# Editing a nanobody against a RelE/ParE family toxin

The target is a bacterial toxin of the RelE/ParE family, part of a type II toxin-antitoxin system. The site lay in its N-terminal half, where a strand runs alongside helices. The binder was a 124-residue nanobody.

Target sequence: MLSETFEVQFTDEAIANYDRLDADMKRRVNTALNTLVNNPLFGPNITKLHGRYAGLYRYRVGRYRIIYRIDKQHRKCIIRGIRTRGKAYAP

Starting nanobody: QVQLQESGGGLVQAGGSLRLSCATSTHSRVPFMMAWFRQAPGKEREFVAVLNLLDGSTDYANSVKNRFTISRDNAKNTVYLQMNSLKPEDTAVYYCAASRRLSTNYPNEELYNWGQGTQVTVSS

Modelled complex:
């Protein structure tokens, strides 16, 4: 069972992004995070990024994007940022 | 960092009840999971209960199922462990633990930051 799920963890920047969200958006992001635990690779809100952002994924939550990378070998989902659409891919 | 303060431990007779509390610092470092572990003398620390603070779900070690309940008070940033029908085998130091990692591998101690522990002693 545990070999099928991912551990979700945050970079320091992603923690700051999360903490600035209002309560309603936090609740919606929390639902997304639980979804990512179970499957960060595929889903209706998940897009694999390409080109200069290759290796990253995004999960759409309203006007925000959760930007993350996946370490498949260690089954980790590393949240890089939670930002609005126009700012989502900043390093 | 999250700072954890346990309270509520003590001496209780078998069959009795006790409620442990764990207060967290709220300075923008709210955890995603909170758990209780315990360590009896001469034994390894073991998982007792977990609360997923994102969705409210809980899980328990088999040895405490239906006797112990983990819960939270949203207004006070406090997590509780209600322990009923206590047995001498429940005697241990109980540790509150918190994580900003979200995982289903709840017994993995590497996920957590730890409180200092509170002694629970159940006499026959």
């Amino acid at each position: 069972m545990l070999s099928e799920t991912f551990e979700v963890q945050f970079t320091d920047e992603a923690i700051a992004n999360y903490d600035r969200l209002d309560a309603d958006m936090k609740r919606r992001v929390n639902t997304a995070l639980n979804t990512l635990v179970n499957n960060p690779l595929f889903g209706p809100n998940i897009t694999k990024l390409h080109g200069r952002y290759a290796g990253l994924y995004r999960y759409r939550v309203g006007r925000y994007r959760i930007i993350y990378r996946i370490d498949k070998q260690h089954r980790k989902c590393i949240i890089r940022g939670i930002r609005t659409r126009g700012k989502a891919y900043a390093p | 960092q999250v700072q954890l303060q346990e309270s509520g431990g003590g001496l209780v007779q078998a069959g009795g009840s006790l409620r442990l509390s764990c207060a967290t610092s709220t300075h923008s470092r709210v955890p995603f999971m909170m758990a209780w572990f315990r360590q009896a003398p001469g034994k390894e620390r073991e998982f007792v209960a977990v609360l997923n603070l994102l969705d409210g779900s809980t899980d328990y070690a088999n040895s405490v199922k239906n006797r112990f309940t983990i819960s939270r008070d949203n207004a006070k940033n406090t997590v509780y462990l209600q322990m009923n029908s206590l047995k001498p085998e429940d005697t241990a130091v109980y540790y509150c633990a918190a994580s900003r990692r979200l995982s289903t591998n709840y017994p993995n101690e590497e996920l957590y930051n730890w409180g200092q522990g509170t002694q629970v002693t159940v006499s026959s």

All structures and binding outcomes here were computed, and none came from an assay. Numbering runs sequentially along each chain, with no antibody scheme. Each variant was made from, and compared with, the best design up to that point, called the working design.

## Leu54Trp

Leu54, in the binder's CDR2, rested against the target's helical Asn30 and Leu33. Leu54Trp was predicted to be strongly unfavorable for binding. The model could not place the variant reliably, perhaps because the indole was too bulky for the space available in this design.

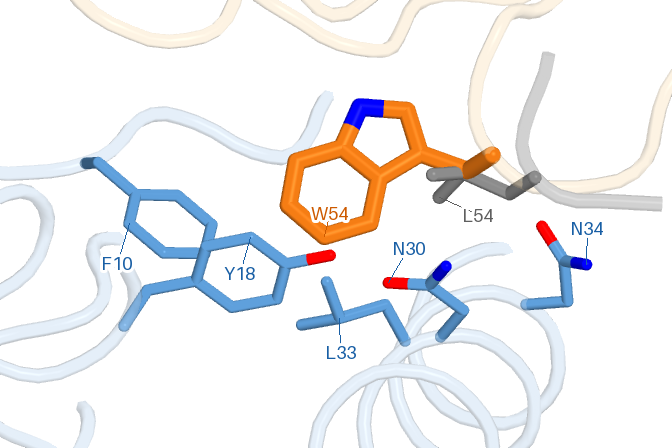
Leu54Trp near the target's Phe10, Tyr18, Asn30, Leu33 and Asn34, with the old side chain gray, the new one orange and target residues blue. Only one of the repeated predictions is pictured each time, with dashes for its possible hydrogen bonds; the discussion ignores those that don't recur across predictions.

## Leu102Thr

Leu102, in CDR3, made a backbone-to-backbone hydrogen bond with the target's Val8 and lay against its Leu33, Asn34 and Val37. The computed effect of Leu102Thr on binding was very unfavorable. No dependable pose emerged. Threonine probably brought too little nonpolar surface to this largely hydrophobic patch.

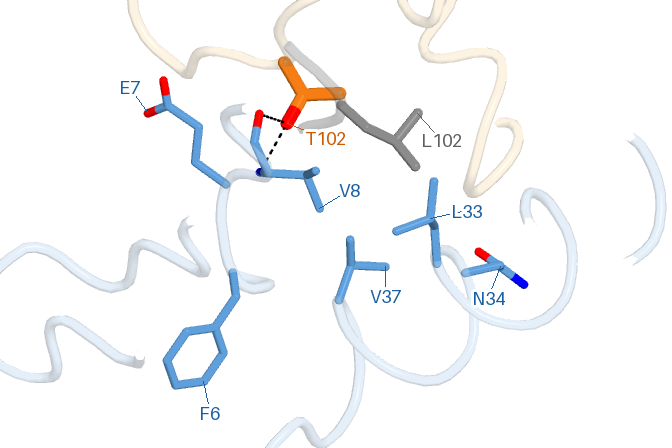
Leu102Thr with the target's Phe6, Glu7, Val8, Leu33, Asn34 and Val37.

## Leu102Lys

The same leucine, lying between the target's strand and helix, next became lysine. Following Leu102Lys, the target was expected to be bound far worse than by the working design. The pose was again uncertain, and burying a charge beside the target's Leu33 and Val37 would likely be costly.

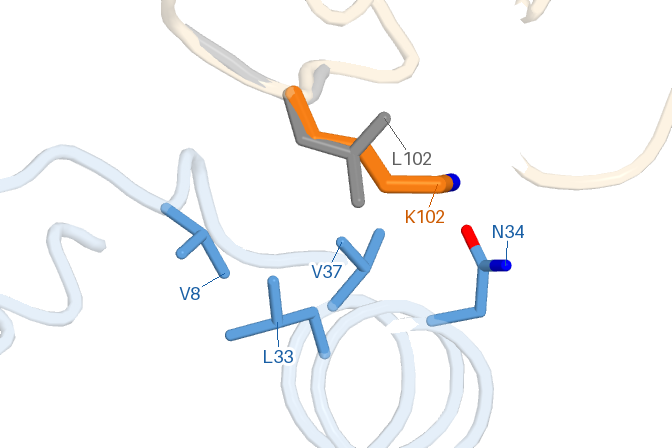
Leu102Lys, laid onto the earlier design's pose, with the target's Val8, Leu33, Asn34 and Val37.

## Leu102Ile

This edit swapped the leucine for its isomer, at the same spot by the target's Leu33, Asn34 and Val37. Leu102Ile was predicted to be strongly favorable, and it entered the working design.

Ile102 kept the backbone bond and touched the target's Val8, Leu33 and Val37. It left the target's Asn34, as did a hydrogen bond from the binder's Asn52. Isoleucine branches at the beta carbon, which suits strand geometry and seemed to turn its hydrophobic bulk toward the target's strand.

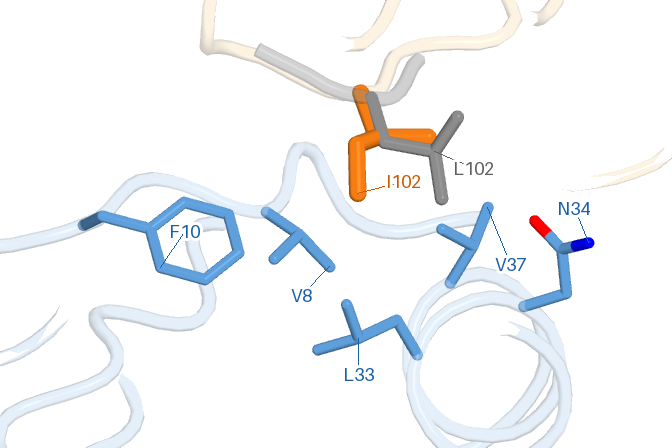
Leu102Ile with the target's Val8, Phe10, Leu33, Asn34 and Val37.

## Phe32Val

In the working design, Phe32 of CDR1 sat against the target's Phe10, Ile15 and Tyr18. The modelled effect of Phe32Val was a large loss of binding. The complex could not be placed with confidence. With nothing else changed, removing the ring probably left that hydrophobic surface poorly covered.

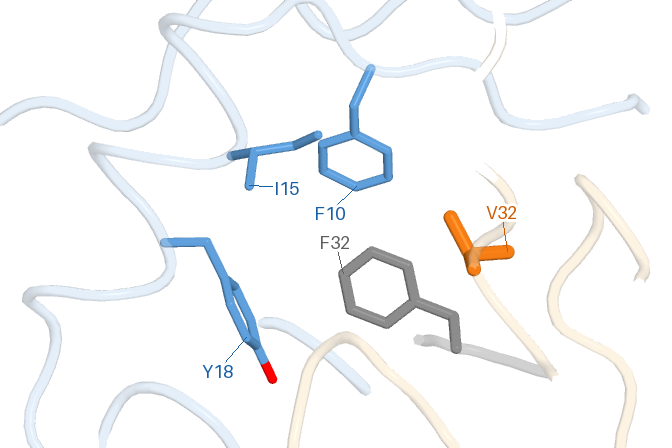
Phe32Val with the target's Phe10, Ile15 and Tyr18.

## Leu54Ala

The binder's Leu54 now contacted the target's Asn30, Leu33 and Asn34. After Leu54Ala, the target was predicted to be held far less well. Ala54 reached only the target's Asn30, and the binder's Asp55 traded its hydrogen bond to the target's Asn34 for simple contact. A methyl group was apparently too short to cover the target's Leu33.

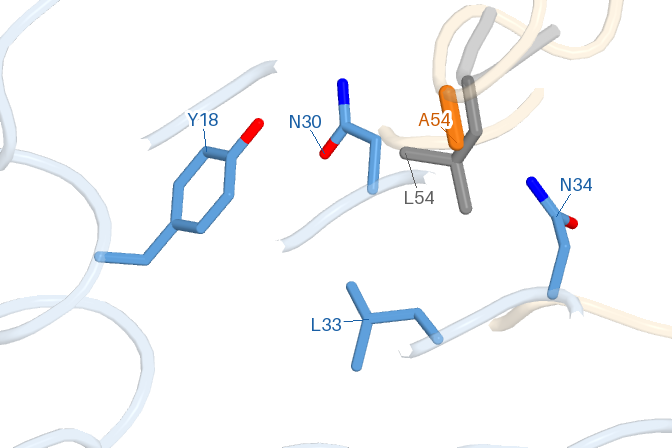
Leu54Ala with the target's Tyr18, Asn30, Leu33 and Asn34.

## Leu54Gly

This edit removed the side chain that lay on the target's Asn30, Leu33 and Asn34. Leu54Gly was computed to be highly unfavorable. Gly54 merely grazed the two asparagines, and a new contact between the binder's Asp55 and the target's Asn34 did not compensate. As with alanine, lost hydrophobic contact was the likely cause, perhaps along with a floppier loop.

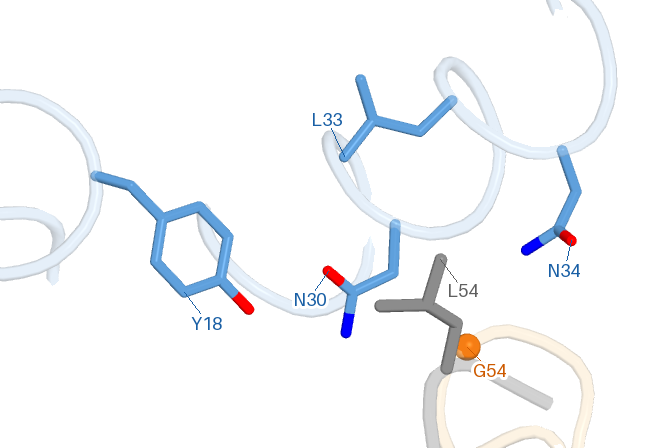
Leu54Gly with the target's Tyr18, Asn30, Leu33 and Asn34.

## Thr104Lys

Thr104, in CDR3, touched and hydrogen-bonded to Thr5 in a target loop. The predicted effect of Thr104Lys on binding was favorable, and the edit was kept. Lys104 gave up that partner and lay against the target's Val37. Lysine's long aliphatic stem can cover a hydrophobic residue while its charge stays in water, which may explain the gain.

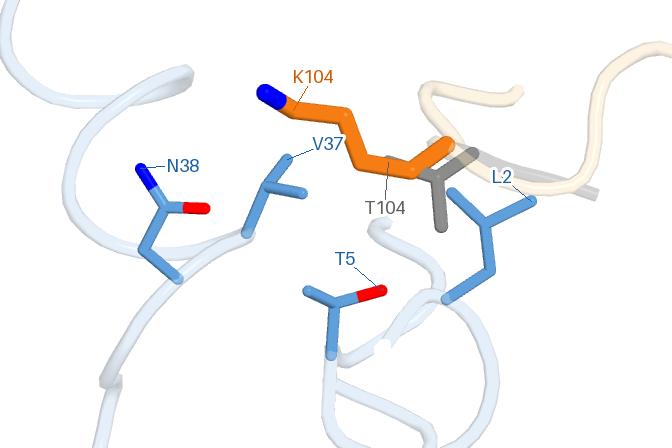
Thr104Lys with the target's Leu2, Thr5, Val37 and Asn38.

## Ile102Leu

The binder's Ile102 held its backbone bond to the target's Val8 and contacted that residue along with Phe10, Leu33 and Val37. With Ile102Leu, the target was expected to be bound far worse than by the working design.

Leucine kept the bond but exchanged side-chain contact with the target's Val8 and Phe10 for Asn34. The binder's Phe32 also lost the target's Tyr18, and its Arg101 came near the like-charged target Lys76. Since the two isomers have the same size, shape was the likely difference.

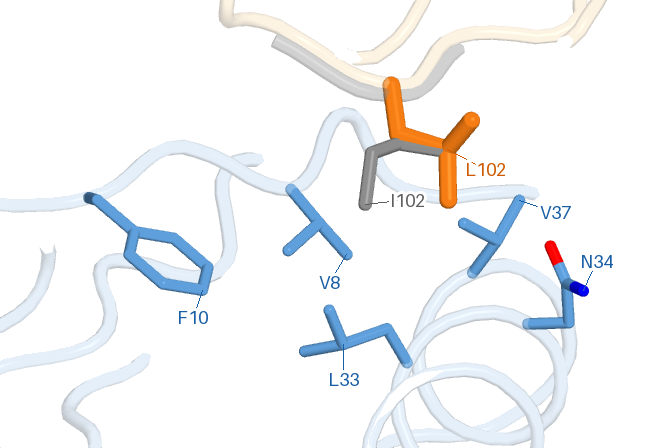
Ile102Leu with the target's Val8, Phe10, Leu33, Asn34 and Val37.

## Leu54Trp alongside Ile102 and Lys104

Here the binder's Leu54 touched the target's Asn30 and Leu33, with a backbone hydrogen bond to the former. Leu54Trp was predicted to be unfavorable.

Trp54 settled against the target's Asn30 and Asn34, hydrogen-bonding to the latter, while the binder's Asp55 lost its own bond there. The binder's Phe32 picked up the target's Leu33. The indole thus sat among polar residues, possibly because Phe32 occupied the hydrophobic surface nearby.

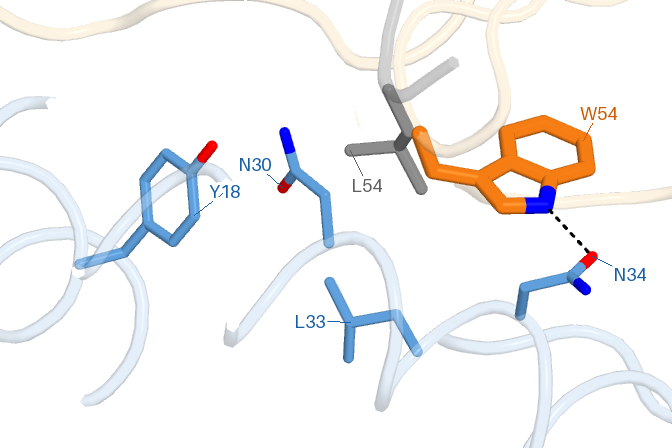
Leu54Trp with the target's Tyr18, Asn30, Leu33 and Asn34.

## Asn105Met

Asn105, in CDR3, only brushed the target's Leu2. The computed effect of Asn105Met was unfavorable. Methionine found no lasting partner on the target. So small a change in contacts did not explain the loss.

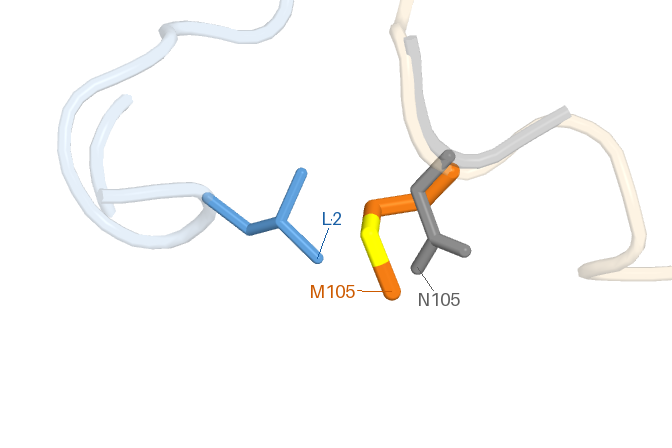
Asn105Met with the target's Leu2.

## Leu111Lys

Leu111, later in CDR3, leaned on the target's Glu7. Following Leu111Lys, binding was predicted to be weaker than with the working design.

Lysine formed no salt bridge, nor any persistent target contact. The binder's Asn52 regained its bond to the target's Asn34, but its Lys104 left the target's Val37 and its Arg101 approached the target's Lys76. The leucine may have helped hold CDR3 in position.

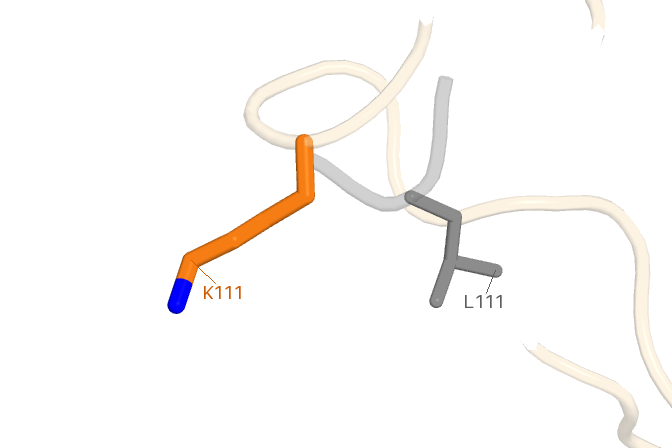
Leu111Lys, with the old binder laid onto the new pose and no target residue close enough to draw.

## Phe32Met

This edit put a flexible nonpolar chain in place of the ring covering the target's Phe10, Ile15 and Tyr18. Phe32Met was modelled as strongly unfavorable, and no trustworthy pose resulted. Hydrophobicity alone seemed insufficient when no other residue supplied a broad ring.

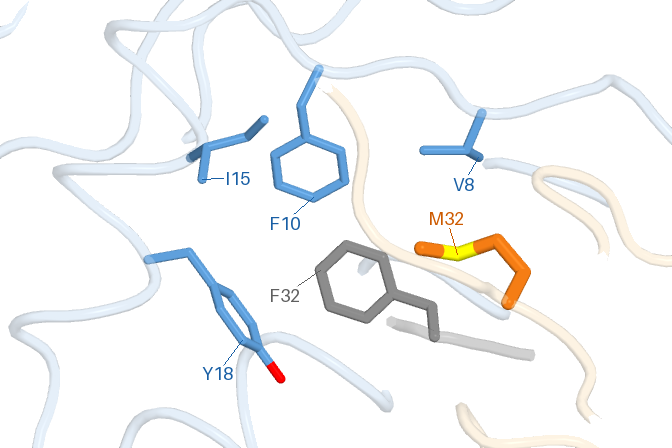
Phe32Met with the target's Val8, Phe10, Ile15 and Tyr18.

## Arg29Ala, Arg101Ile, Ile102Val and Leu111Lys

Arg29 of CDR1 touched the target's Ile15, and Arg101 of CDR3 lay along the target's Glu7 and Gln9, salt-bridged to the glutamate. The binder's Ile102 contacted the target's Val8, Phe10, Leu33 and Val37, and its Leu111 the target's Glu7. The predicted effect of all four edits together was unfavorable.

Ala29 and Lys111 had no stable partners, and Ile101 touched the target's Glu7 without a salt bridge. Val102 kept the backbone bond, but its side chain reached only the target's Val37. The interface thinned in several places, so no single edit could be blamed.

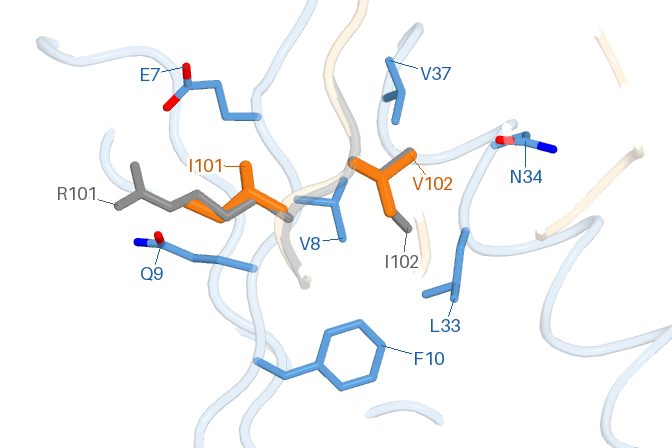
Ile102Val and Arg101Ile with the target's Glu7, Val8, Gln9, Phe10, Leu33, Asn34 and Val37.

## Val30Ser, Phe32Val, Leu54Trp and Arg101Ser

The binder's Val30, in CDR1, had no regular target contact. Its Phe32 covered the target's Phe10, Ile15 and Tyr18, its Leu54 met the target's Asn30 and Leu33, and its Arg101 paired with the target's Glu7. With these four edits, the target was expected to be bound better, and the variant became the working design.

Trp54 now spread across the target's Phe10, Ile15, Tyr18 and Leu33, keeping the backbone bond to Asn30, while Val32 touched only the target's Phe10. Ser101 hydrogen-bonded to the target's Glu7 and stayed against Gln9, and Ser30 skimmed the target's Ile15. Elsewhere, the binder's Arg29 gained a salt bridge to the target's Asp12. Its Asp55 moved from the target's Asn34 to Asn30, and its Ile102 lost side-chain contact with the target's Val8.

Phe32Val and Leu54Trp had each lowered predicted binding alone. A plausible reading is that shrinking binder residue 32 made room for the indole to take over the hydrophobic patch, although no variant separated this pair from the serine edits.

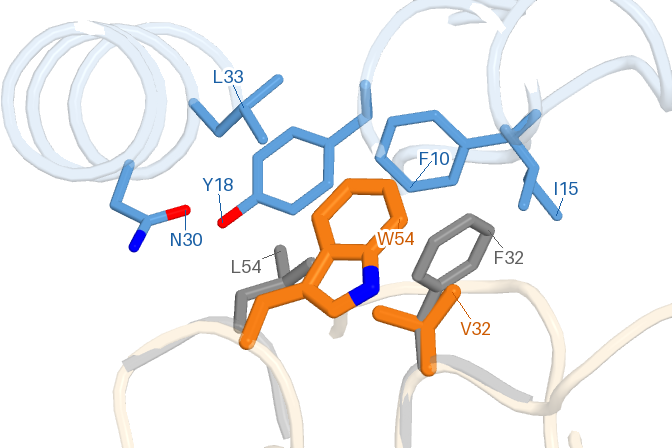
Leu54Trp and Phe32Val, with the old binder laid onto the new pose, beside the target's Phe10, Ile15, Tyr18, Asn30 and Leu33.

## Ser101Ile

The binder's Ser101 hydrogen-bonded to the target's Glu7 and touched Gln9. Ser101Ile was predicted to be very unfavorable, leaving the pose in doubt. Unlike serine or arginine, isoleucine offers the glutamate no polar partner, which probably mattered on this face of the strand.

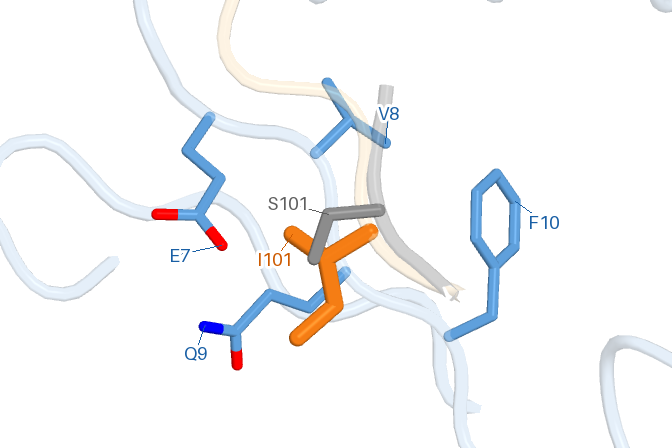
Ser101Ile, laid onto the earlier design's pose, with the target's Glu7, Val8, Gln9 and Phe10.

## Ile102Val

The binder's Ile102 now lay against the target's Phe10, still backbone-bonded to Val8. The modelled effect of Ile102Val was unfavorable. Valine retained both interactions, and the binder's Val32 gained the target's Ile15, so the contacts did not account for the loss. The shorter side chain may simply have filled the space less well.

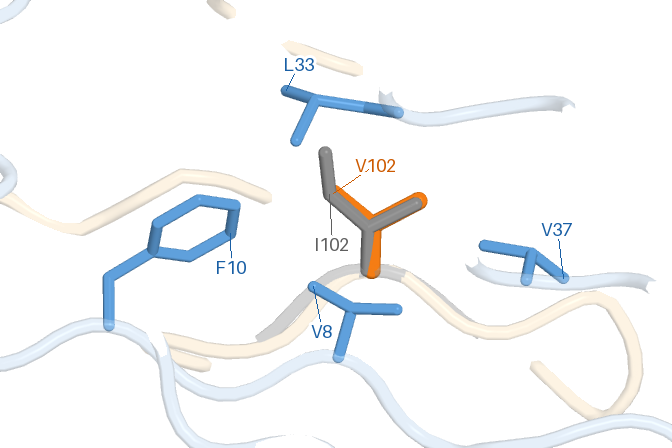
Ile102Val with the target's Val8, Phe10, Leu33 and Val37.

## Trp54Leu, Ser101Arg, Ile102Leu and Lys104Thr

These edits restored four starting residues. Beforehand, the binder's Trp54 covered the hydrophobic patch, while its Ser101, Ile102 and Lys104 met the target's Glu7, Phe10 and Val37, respectively. Following the edits, the target was predicted to be bound far worse.

The pose shifted. Leu54 moved to the target's Tyr18, Asp19 and Lys26, and Arg101 only just reached the target's Ile15. Leu102 now bonded to the backbone of the target's Phe10, with Thr104 taking over at Val8. The binder's Arg29 and Arg100 both lost the target's Asp12. With no large ring at binder position 32 or 54, the nanobody may have lost its anchor, though these edits could not be judged separately.

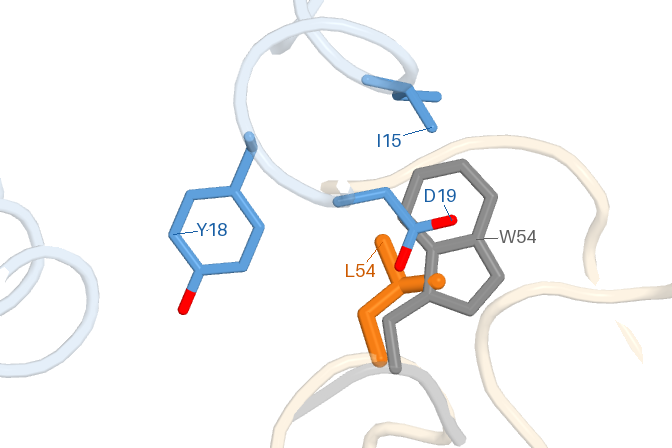
Trp54Leu, with the old binder laid onto the new pose, beside the target's Ile15, Tyr18 and Asp19.

## The best design and what the target wants

The best design carried Val30Ser, Phe32Val, Leu54Trp, Arg101Ser, Leu102Ile and Thr104Lys. It was predicted to bind far better than the starting nanobody, with a confidently modelled interface.

Final nanobody: QVQLQESGGGLVQAGGSLRLSCATSTHSRSPVMMAWFRQAPGKEREFVAVLNLWDGSTDYANSVKNRFTISRDNAKNTVYLQMNSLKPEDTAVYYCAASRSISKNYPNEELYNWGQGTQVTVSS

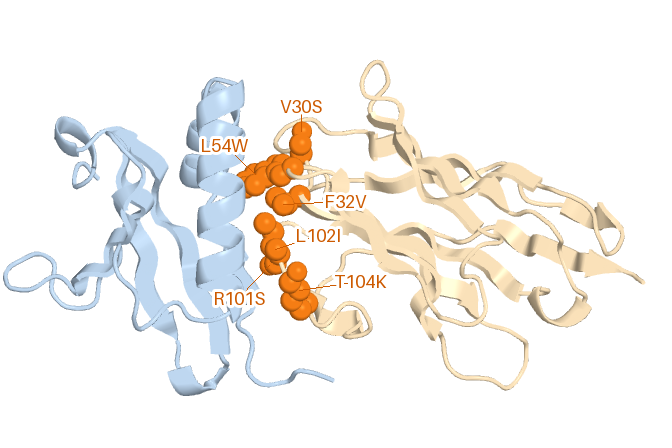
The whole final complex, with the target pale blue, the binder pale orange and side chains that differ from the start as orange spheres.

The predictions favored one large aromatic ring over the target's Phe10, Ile15 and Tyr18. It came either from binder Phe32, with leucine at 54, or from Trp54, with valine at 32 in the best design. Along the target's strand, they favored a backbone bond to Val8 from binder position 102, where isoleucine did better than leucine or valine.

Around that core, the models favored a polar partner for the target's Glu7 at binder position 101, lysine at 104 against the target's Val37, and leucine at 111. The binder's Arg29 and Arg100 paired with the target's Asp12, though neither was tested alone.

The predictions argued against having large rings at both binder positions 32 and 54, or at neither. They also disfavored alanine or glycine at 54, threonine or lysine at 102, isoleucine at 101, methionine at 105 and lysine at 111.